The target was a DUF3077 domain-containing protein from Parashewanella.

Target sequence: MPSYAFDLSKNQHVAVRRLMAEVYTKFTLAIRQQHFTCAHKYSGMASALVRVCLVVLNDYELYLMCELLADVLQAQMEYHQYLKAA

Starting antibody Fv, with heavy (HC) and light (LC) chains each numbered sequentially: VH: QVQLVQSGAEVKKPGASVKVSCKASGYTFTDLKINWVRQAPGQGLEWMGEIKPSNGDAYYDEKFQGRVTMTRDTSISTAYMELSRLRSDDTAVYYCARNDYYDRKSFAYWGQGTTVTVSS VL: DIQMTQSPSFLSASVGDRVTITCRASQSINNYLAWYQQKPEKAPKRLIYKASTLDSGVPSRFSGSGSGTEFTLTISSLQPEDFATYYCQQYYRFPATFGQGTKLEIK

Structure prediction before any mutation:
């Protein structure tokens, strides 16, 4: 897997990193509290940020970095939905 | 070894649609995106769009927005590109291409190409 | 869109020559540039990515340099199998765009 890092010299990278961190924190809390509807909402917000990075900001580095992070959230949602159905 | 094998040549009339397939092998299909690039006779290369196989998300060049649909079937490791309302200037060779793990932004592997001819 | 302009569009050279192909971007693309070789009736083959990184299995006579807006592909000693069309591609911004190509022919 390629390794990506936010470029903290770029204002858009700083802003997106902060937004993704907030989404991750709220997602993690929602999972711990078993608020799966809320966790699903935050996973969706991460996916929306991925699209913004490409379509609005036109920044492939941000897009790929956010995509990797959003994939982690989506995988955790699928895991918890699997356990619930079992 | 990585292979991308595309469907055969197509002849279409203006106004029709074409759907080109790209079957991937030699890697985990859902790990990397499939891109579509076309080349008109005697012309250069033109990027059309990309699809993420794991979830089906696709992004298109604006000039194809509304006419192109990129899909995939993960059960058979196959990506598809459908271009509708064909015109004679859509006559081209259509390639699928994949990044590698080292540089996910350029195209390490290419299909053999699918010739689409649009004529009345 | 970022325009990529290659120079020259056509180049005639002899086996053993050193050749240089230039690619210019309409705005800075940092080092997000790839070079492709395409032979007639074949798919493109990536030679170089990140402006200067040689792809696996590509002969060492190929090299790339540059950053920002101006990039070069160099073949240090031209071989018979190197006669082809060469394309640069930027992948810094959406949509990805290619240069118009440089056809390299036998003199």
């Amino acid at each position: 897997m390629p390794s990506y890092a936010f470029d903290l010299s770029k204002n858009q990278h700083v802003a997106v990193r902060r937004l993704m961190a907030e989404v991750y924190t709220k997602f993690t809390l929602a999972i711990r509290q078993q608020h799966f509807t809320c966790a699903h909402k935050y996973s969706g917000m991460a996916s929306a940020l991925v699209r913004v990075c490409l379509v609005v900001l036109n920044d492939y580095e941000l897009y790929l970095m956010c995509e990797l992070l959003a994939d982690v959230l989506q995988a955790q949602m699928e895991y918890h939905q699997y356990l619930k159905a079992a | 070894q990585v292979q991308l094998v595309q469907s055969g040549a197509e002849v279409k009339k203006p106004g029709a649609s074409v759907k080109v397939s790209c079957k991937a092998s030699g890697y985990t299909f859902t790990d990397l995106k499939i891109n579509w690039v076309r080349q008109a006779p005697g012309q250069g290369l033109e990027w059309m769009g990309e699809i993420k196989p794991s979830n089906g998300d696709a992004y298109y060049d604006e000039k194809f927005q509304g006419r192109v649909t990129m899909t995939r079937d993960t059960s058979i490791s196959t990506a598809y590109m459908e271009l509708s309302r064909l015109r004679s200037d859509d006559t081209a060779v259509y390639y699928c291409a994949r990044n590698d793990y080292y540089d996910r932004k350029s195209f390490a592997y290419w299909g053999q190409g699918t010739t689409v001819t649009v004529s009345s | 869109d970022i325009q990529m302009t290659q120079s020259p569009s056509f180049l005639s050279a002899s086996v053993g020559d050193r050749v240089t192909i230039t690619c210019r971007a309409s705005q800075s693309i940092n080092n997000y540039l790839a070079w492709y070789q395409q032979k007639p009736e074949k798919a493109p083959k990536r030679l170089i990515y990140k402006a200067s990184t040689l792809d696996s299995g590509v002969p060492s006579r190929f090299s790339g340099s540059g950053s920002g807006t101006e990039f070069t592909l160099t073949i240090s000693s031209l071989q018979p199998e190197d006669f082809a069309t060469y394309y640069c591609q930027q992948y810094y911004r959406f949509p990805a765009t290619f240069g118009q190509g440089t056809k390299l022919e036998i003199k």

None of these binders was made or tested; every structure and binding effect is a prediction.

## Mutant 1: LC R93D

With LC R93D, the modelled interface deteriorated sharply. LC Arg93, in CDR-L3, had rested against target Asn58, whereas the mutant could not be placed reliably on the target. A short, acidic side chain seemed a poor substitute, although no new contacts were available to show why.

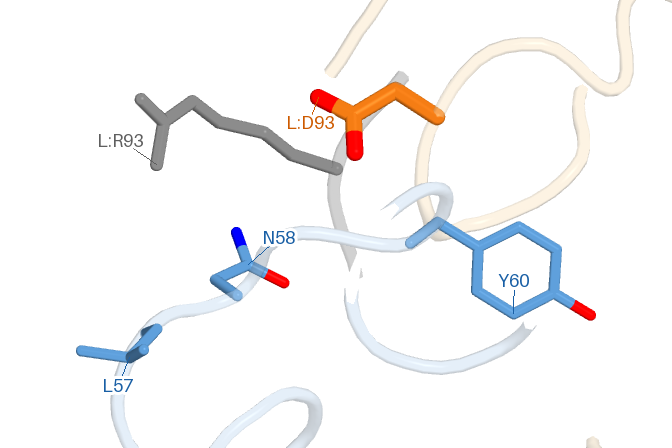
LC R93D near target Leu57, Asn58 and Tyr60, with the old side chain in gray, the new one in orange and target residues in blue. In every panel, a dashed line is a polar contact in that particular model; the text counts only contacts that most of the models share.

## Mutant 2: HC Y101M

HC Y101M, in CDR-H3, came out about level with the parent in the prediction. The tyrosine had only grazed target Met1 and Pro2. Methionine settled against Pro2 without evident benefit, and the change was not kept.

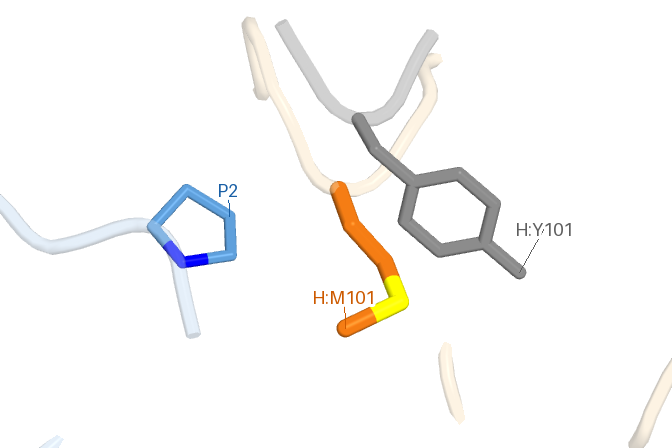
HC Y101M beside target Pro2.

## Mutant 3: HC K105P

The modelled interaction got much stronger with HC K105P. This CDR-H3 lysine had lain against target Tyr60 and Leu64 and formed a salt bridge with Glu61. Proline kept only the Tyr60 contact, and LC Tyr32 also let go of target Glu61.

In exchange, the backbone of HC Ala58 hydrogen-bonded to target Arg51, and HC Tyr102 packed against target Glu67 and Leu68. Proline restricts the backbone, so it may have favored a loop shape worth more than the salt bridge. This mutant became the parent.

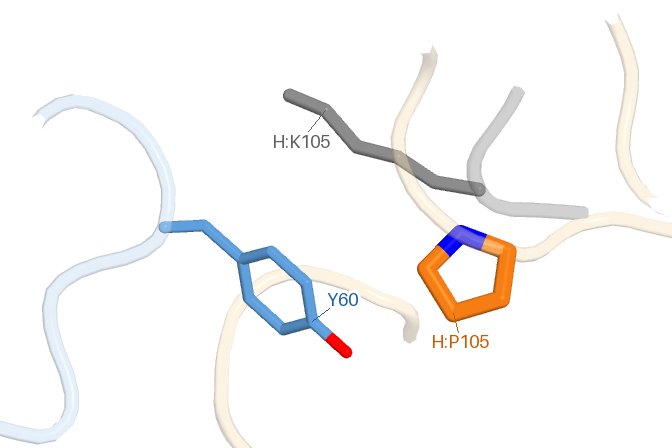
HC K105P beside target Tyr60, with the old binder laid onto the new pose.

## Mutant 4: HC R104S

HC R104S fell far behind the new parent in the prediction. The CDR-H3 arginine had leaned on target Tyr60, while serine found no lasting contact. HC Tyr102 left target Glu67 and Asp71 for Pro2, and HC Ala58 lost its bond to target Arg51. LC Tyr32 picked up target Tyr4 and Glu61, apparently too little to compensate.

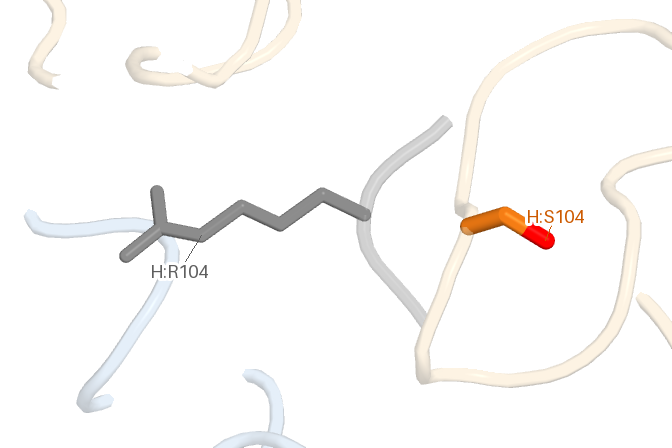
HC R104S, with the old binder laid onto the new pose and no target residue close enough to draw.

## Mutant 5: HC Y102P

The modelled interaction got weaker with HC Y102P. From CDR-H3, the tyrosine had covered target Glu67, Leu68 and Asp71, hydrogen-bonding to Asp71 and, through its backbone, to Tyr4. Proline, which has no hydrogen-bond donor, met only target Pro2.

HC Glu50 gained a hydrogen bond to target Tyr60, and HC Arg104 a salt bridge to target Glu61. However, HC Asp103 now sat near target Glu67, where the like charges probably repelled.

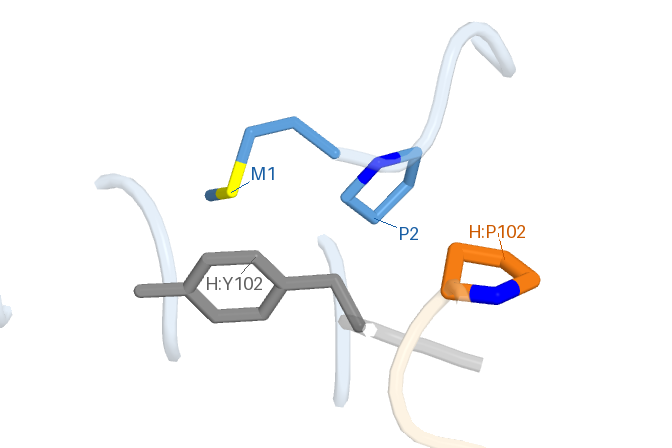
HC Y102P near target Met1 and Pro2, with the old binder laid onto the new pose.

## Mutant 6: HC Y59N and HC Y102F

Combining HC Y59N with HC Y102F made the modelled interface deteriorate badly. HC Tyr59, in CDR-H2, had spanned target Arg51, Leu54, Val55 and Tyr63. Asparagine hydrogen-bonded to Arg51 and Tyr63 but packed only against Leu54.

HC Phe102, lacking the hydroxyl, kept its backbone bond to target Tyr4 but left the helix for Met1, Pro2 and Tyr4. HC Asp103 again approached target Glu67, and HC Lys33 lost its bond to target Tyr63. Either change could have been responsible.

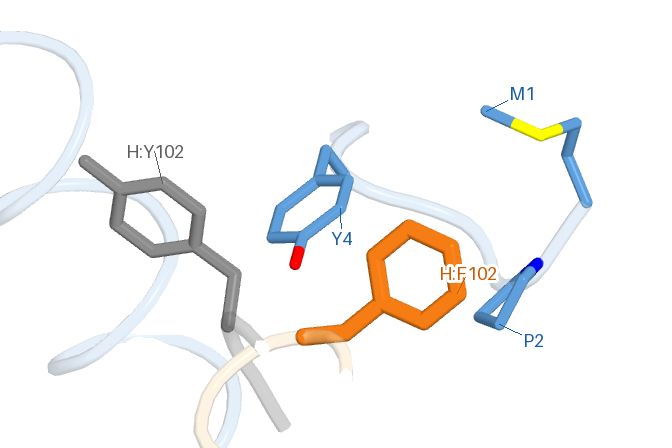
HC Y102F near target Met1, Pro2 and Tyr4, with the old binder laid onto the new pose.

## Mutant 7: HC R104M and LC K50V

Together, HC R104M and LC K50V came out far behind in the prediction. Methionine lay against target Pro2 instead of Tyr60, and HC Tyr102 slipped off target Glu67 and Leu68. LC position 50, in CDR-L2, had no stable contact before or after. The resemblance to HC R104S suggested that the arginine supported the loop's arrangement, though this pair did not isolate it.

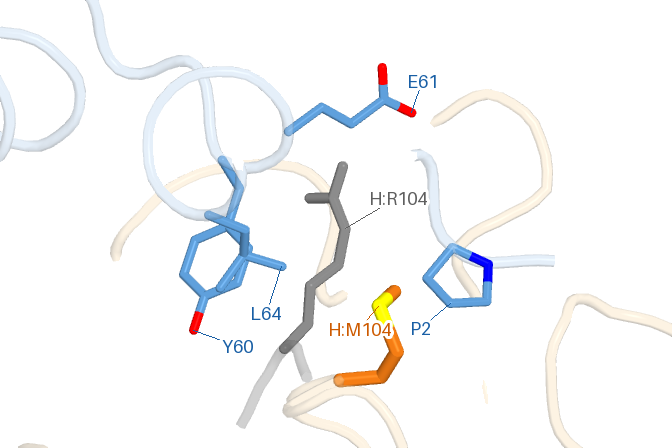
HC R104M among target Pro2, Tyr60, Glu61 and Leu64.

## Mutant 8: HC Y59V and LC R93M

HC Y59V with LC R93M left the modelled interaction about as strong as before. Valine retained only target Leu54, and methionine stayed against target Asn58 without the hydrogen bond that the parent's arginine made to its backbone. Nonpolar packing may have sufficed at both sites, or the effects may have offset each other. Neither change was kept.

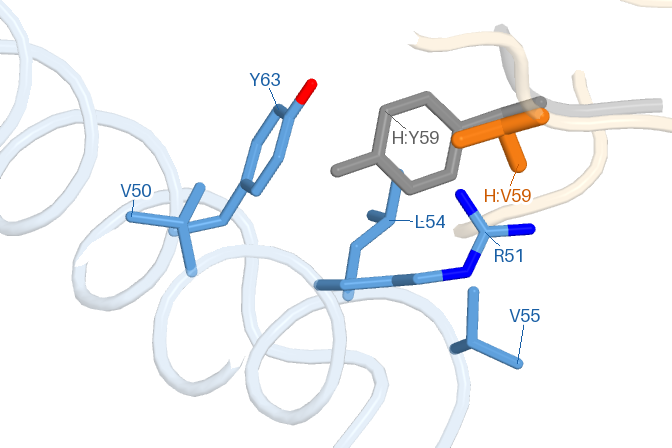
HC Y59V near target Val50, Arg51, Leu54, Val55 and Tyr63.

## Mutant 9: HC P105G

After HC P105G, the modelled interaction was much weaker. Where proline had pressed against target Tyr60, glycine merely brushed Tyr4 and Tyr60, and the binder shifted. HC Arg104 reached target Leu68 and Asp71, while HC Tyr59 lost target Arg51 and Tyr63. Glycine is very flexible, so this fitted the idea that proline held the loop in shape.

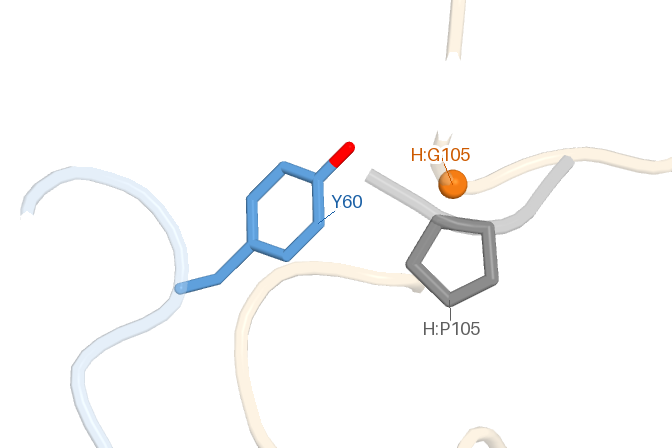
HC P105G beside target Tyr60, with the old binder laid onto the new pose.

## Mutant 10: LC F94Y

The modelled interface deteriorated greatly with LC F94Y, in CDR-L3. Tyrosine preserved the packing against target Leu54 and the backbone bond to Asn58, and even added packing and a backbone bond with Tyr60. Meanwhile, HC Tyr102 lost its hold on target Glu67, Leu68 and Asp71. Accommodating the hydroxyl seemed to cost more elsewhere than it gained locally.

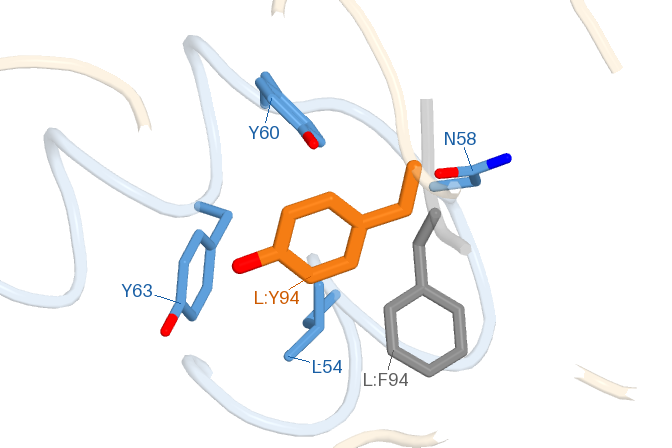
LC F94Y among target Leu54, Asn58, Tyr60 and Tyr63.

## Mutant 11: LC R93Q

LC R93Q came out behind in the prediction. Arginine had packed against target Asn58 and bonded to its backbone, whereas glutamine scarcely reached it. Alongside the aspartate and methionine mutants, this suggested that sustained packing mattered more here than polarity.

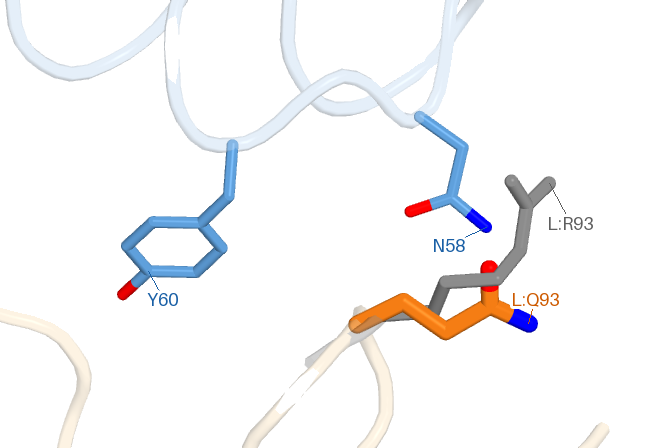
LC R93Q near target Asn58 and Tyr60.

## Mutant 12: LC Y92T

LC Y92T weakened the modelled interaction. At this CDR-L3 position, both tyrosine and threonine only skimmed target Tyr60, so the contacts did not explain the loss.

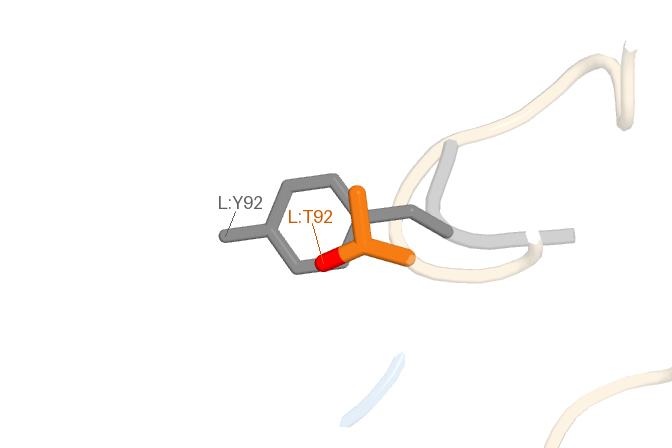
LC Y92T, with no target residue close enough to draw.

## Mutant 13: HC D103M

In the prediction, HC D103M landed far behind the parent. The CDR-H3 aspartate had lightly touched target Tyr4 and Leu64, and methionine was similarly loose against Tyr60, Leu64 and Glu67. Around it, HC Arg104 gained target Glu61 and Leu64, but HC Tyr102 lost target Glu67 and Leu68, and HC Ala58 lost target Arg51. The aspartate's role was probably to shape the loop.

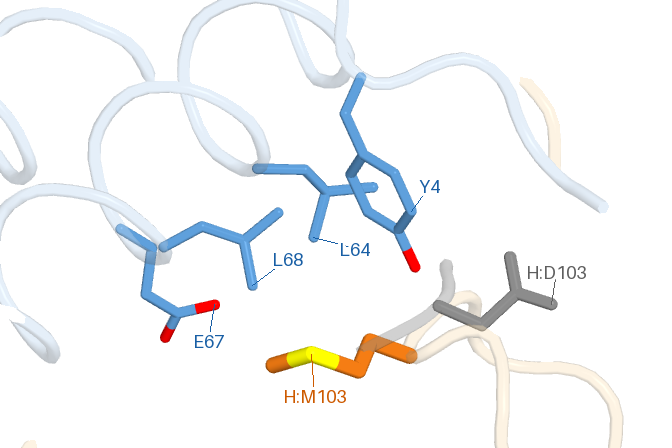
HC D103M near target Tyr4, Leu64, Glu67 and Leu68.

## Mutant 14: HC A108L

The modelled interface held steady with HC A108L. Neither residue engaged the target consistently from this part of CDR-H3, which likely explained why extra bulk made little difference. The parent kept its alanine.

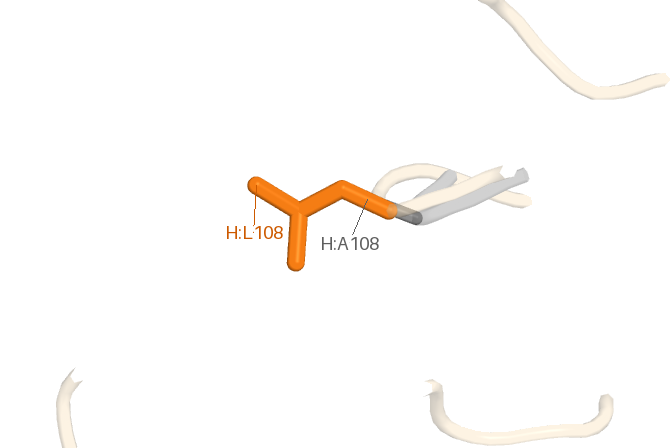
HC A108L, with no target residue near enough to show.

## Mutant 15: HC Y102R and LC Y92N

The modelled interface improved with HC Y102R and LC Y92N. Where tyrosine had offered packing and hydrogen bonds, arginine formed salt bridges with target Glu67 and Asp71 while lying against Tyr4 and Leu68. LC Asn92, like the tyrosine before it, only grazed target Tyr60.

A long, positive side chain on an acidic helix face was the likelier source of the gain, but neither change was tried alone. Both were carried into the new parent.

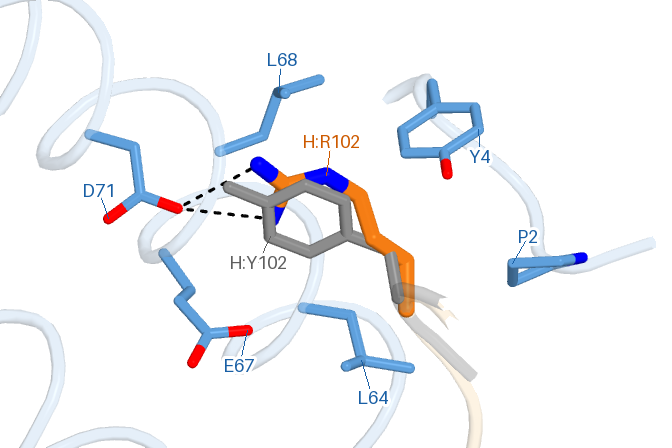
HC Y102R among target Pro2, Tyr4, Leu64, Glu67, Leu68 and Asp71.

## Mutant 16: HC Y59L and HC P105E

HC Y59L plus HC P105E made the modelled interaction far weaker. In the parent, HC Tyr59 had covered the patch around target Leu54, and HC Pro105 had met target Tyr60. The mutant had no dependable placement. Glutamate might have loosened the loop or repelled target Glu61, but its effect could not be separated from the leucine's.

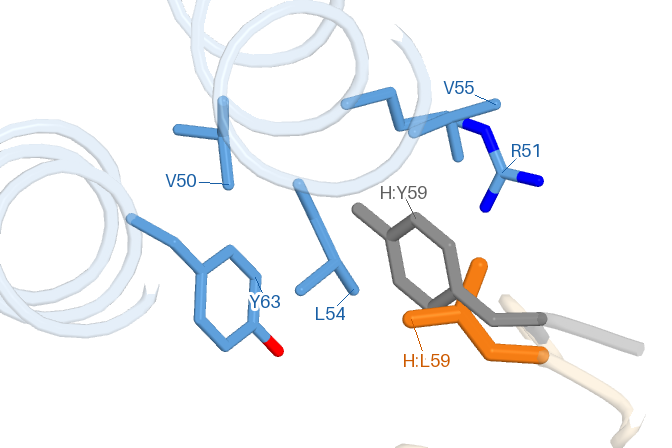
HC Y59L near target Val50, Arg51, Leu54, Val55 and Tyr63.

## Mutant 17: HC Y59R and LC R93K

The pairing of HC Y59R and LC R93K came out far behind in the prediction. It replaced the ring against target Arg51, Leu54, Val55 and Tyr63 and the arginine at target Asn58, and no reliable binding arrangement emerged. Repulsion from target Arg51 and lysine's shorter reach were both plausible, unconfirmed causes.

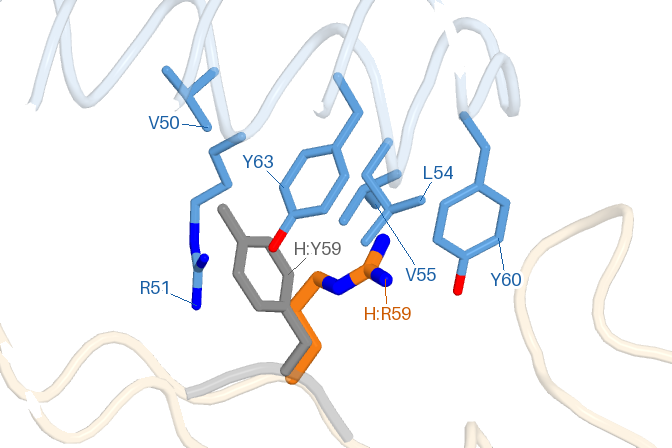
HC Y59R near target Arg51, Leu54, Val55 and Tyr63, with the mutant laid onto the parent's pose.

## What the predictions favored

The best design was mutant 15, carrying HC K105P, HC Y102R and LC Y92N. It came out far ahead of the start in the prediction, with a confidently modelled interface.

Final sequence: VH: QVQLVQSGAEVKKPGASVKVSCKASGYTFTDLKINWVRQAPGQGLEWMGEIKPSNGDAYYDEKFQGRVTMTRDTSISTAYMELSRLRSDDTAVYYCARNDYRDRPSFAYWGQGTTVTVSS VL: DIQMTQSPSFLSASVGDRVTITCRASQSINNYLAWYQQKPEKAPKRLIYKASTLDSGVPSRFSGSGSGTEFTLTISSLQPEDFATYYCQQYNRFPATFGQGTKLEIK

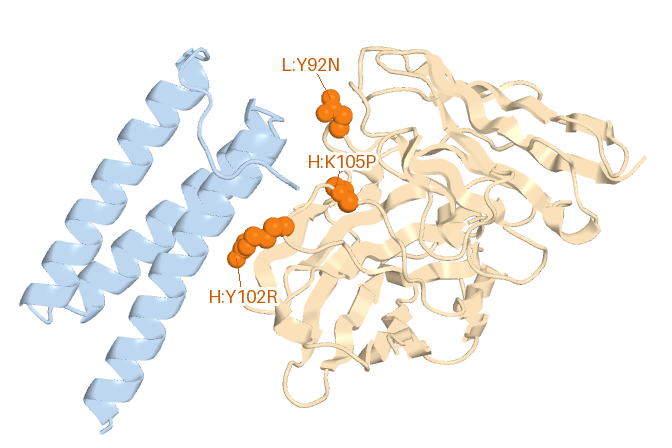
The final complex, with the target in pale blue, the binder in pale orange and side chains that differ from the start as orange spheres.

The predictions favored positive side chains facing target Glu67 and Asp71, supplied by HC Lys33, Lys52 and Arg102, with HC Lys33 and Glu50 hydrogen-bonding to target Tyr63. Around target Leu54, they favored nonpolar packing from HC Tyr59 and LC Phe94, beside the backbone bond from HC Ala58 to target Arg51. Target Tyr60 was best met by a long HC Arg104 and a rigid HC Pro105, and target Asn58 by a long side chain such as LC Arg93. Valine at HC 59 and methionine at LC 93 were tolerated together.

The predictions argued against aspartate or glutamine at LC 93, threonine at LC 92, an added hydroxyl at LC 94, proline at HC 102 and glycine at HC 105. They also favored leaving HC Asp103 and Arg104 alone. New contacts elsewhere repeatedly failed to compensate when HC residue 102 came away from the target's acidic helix.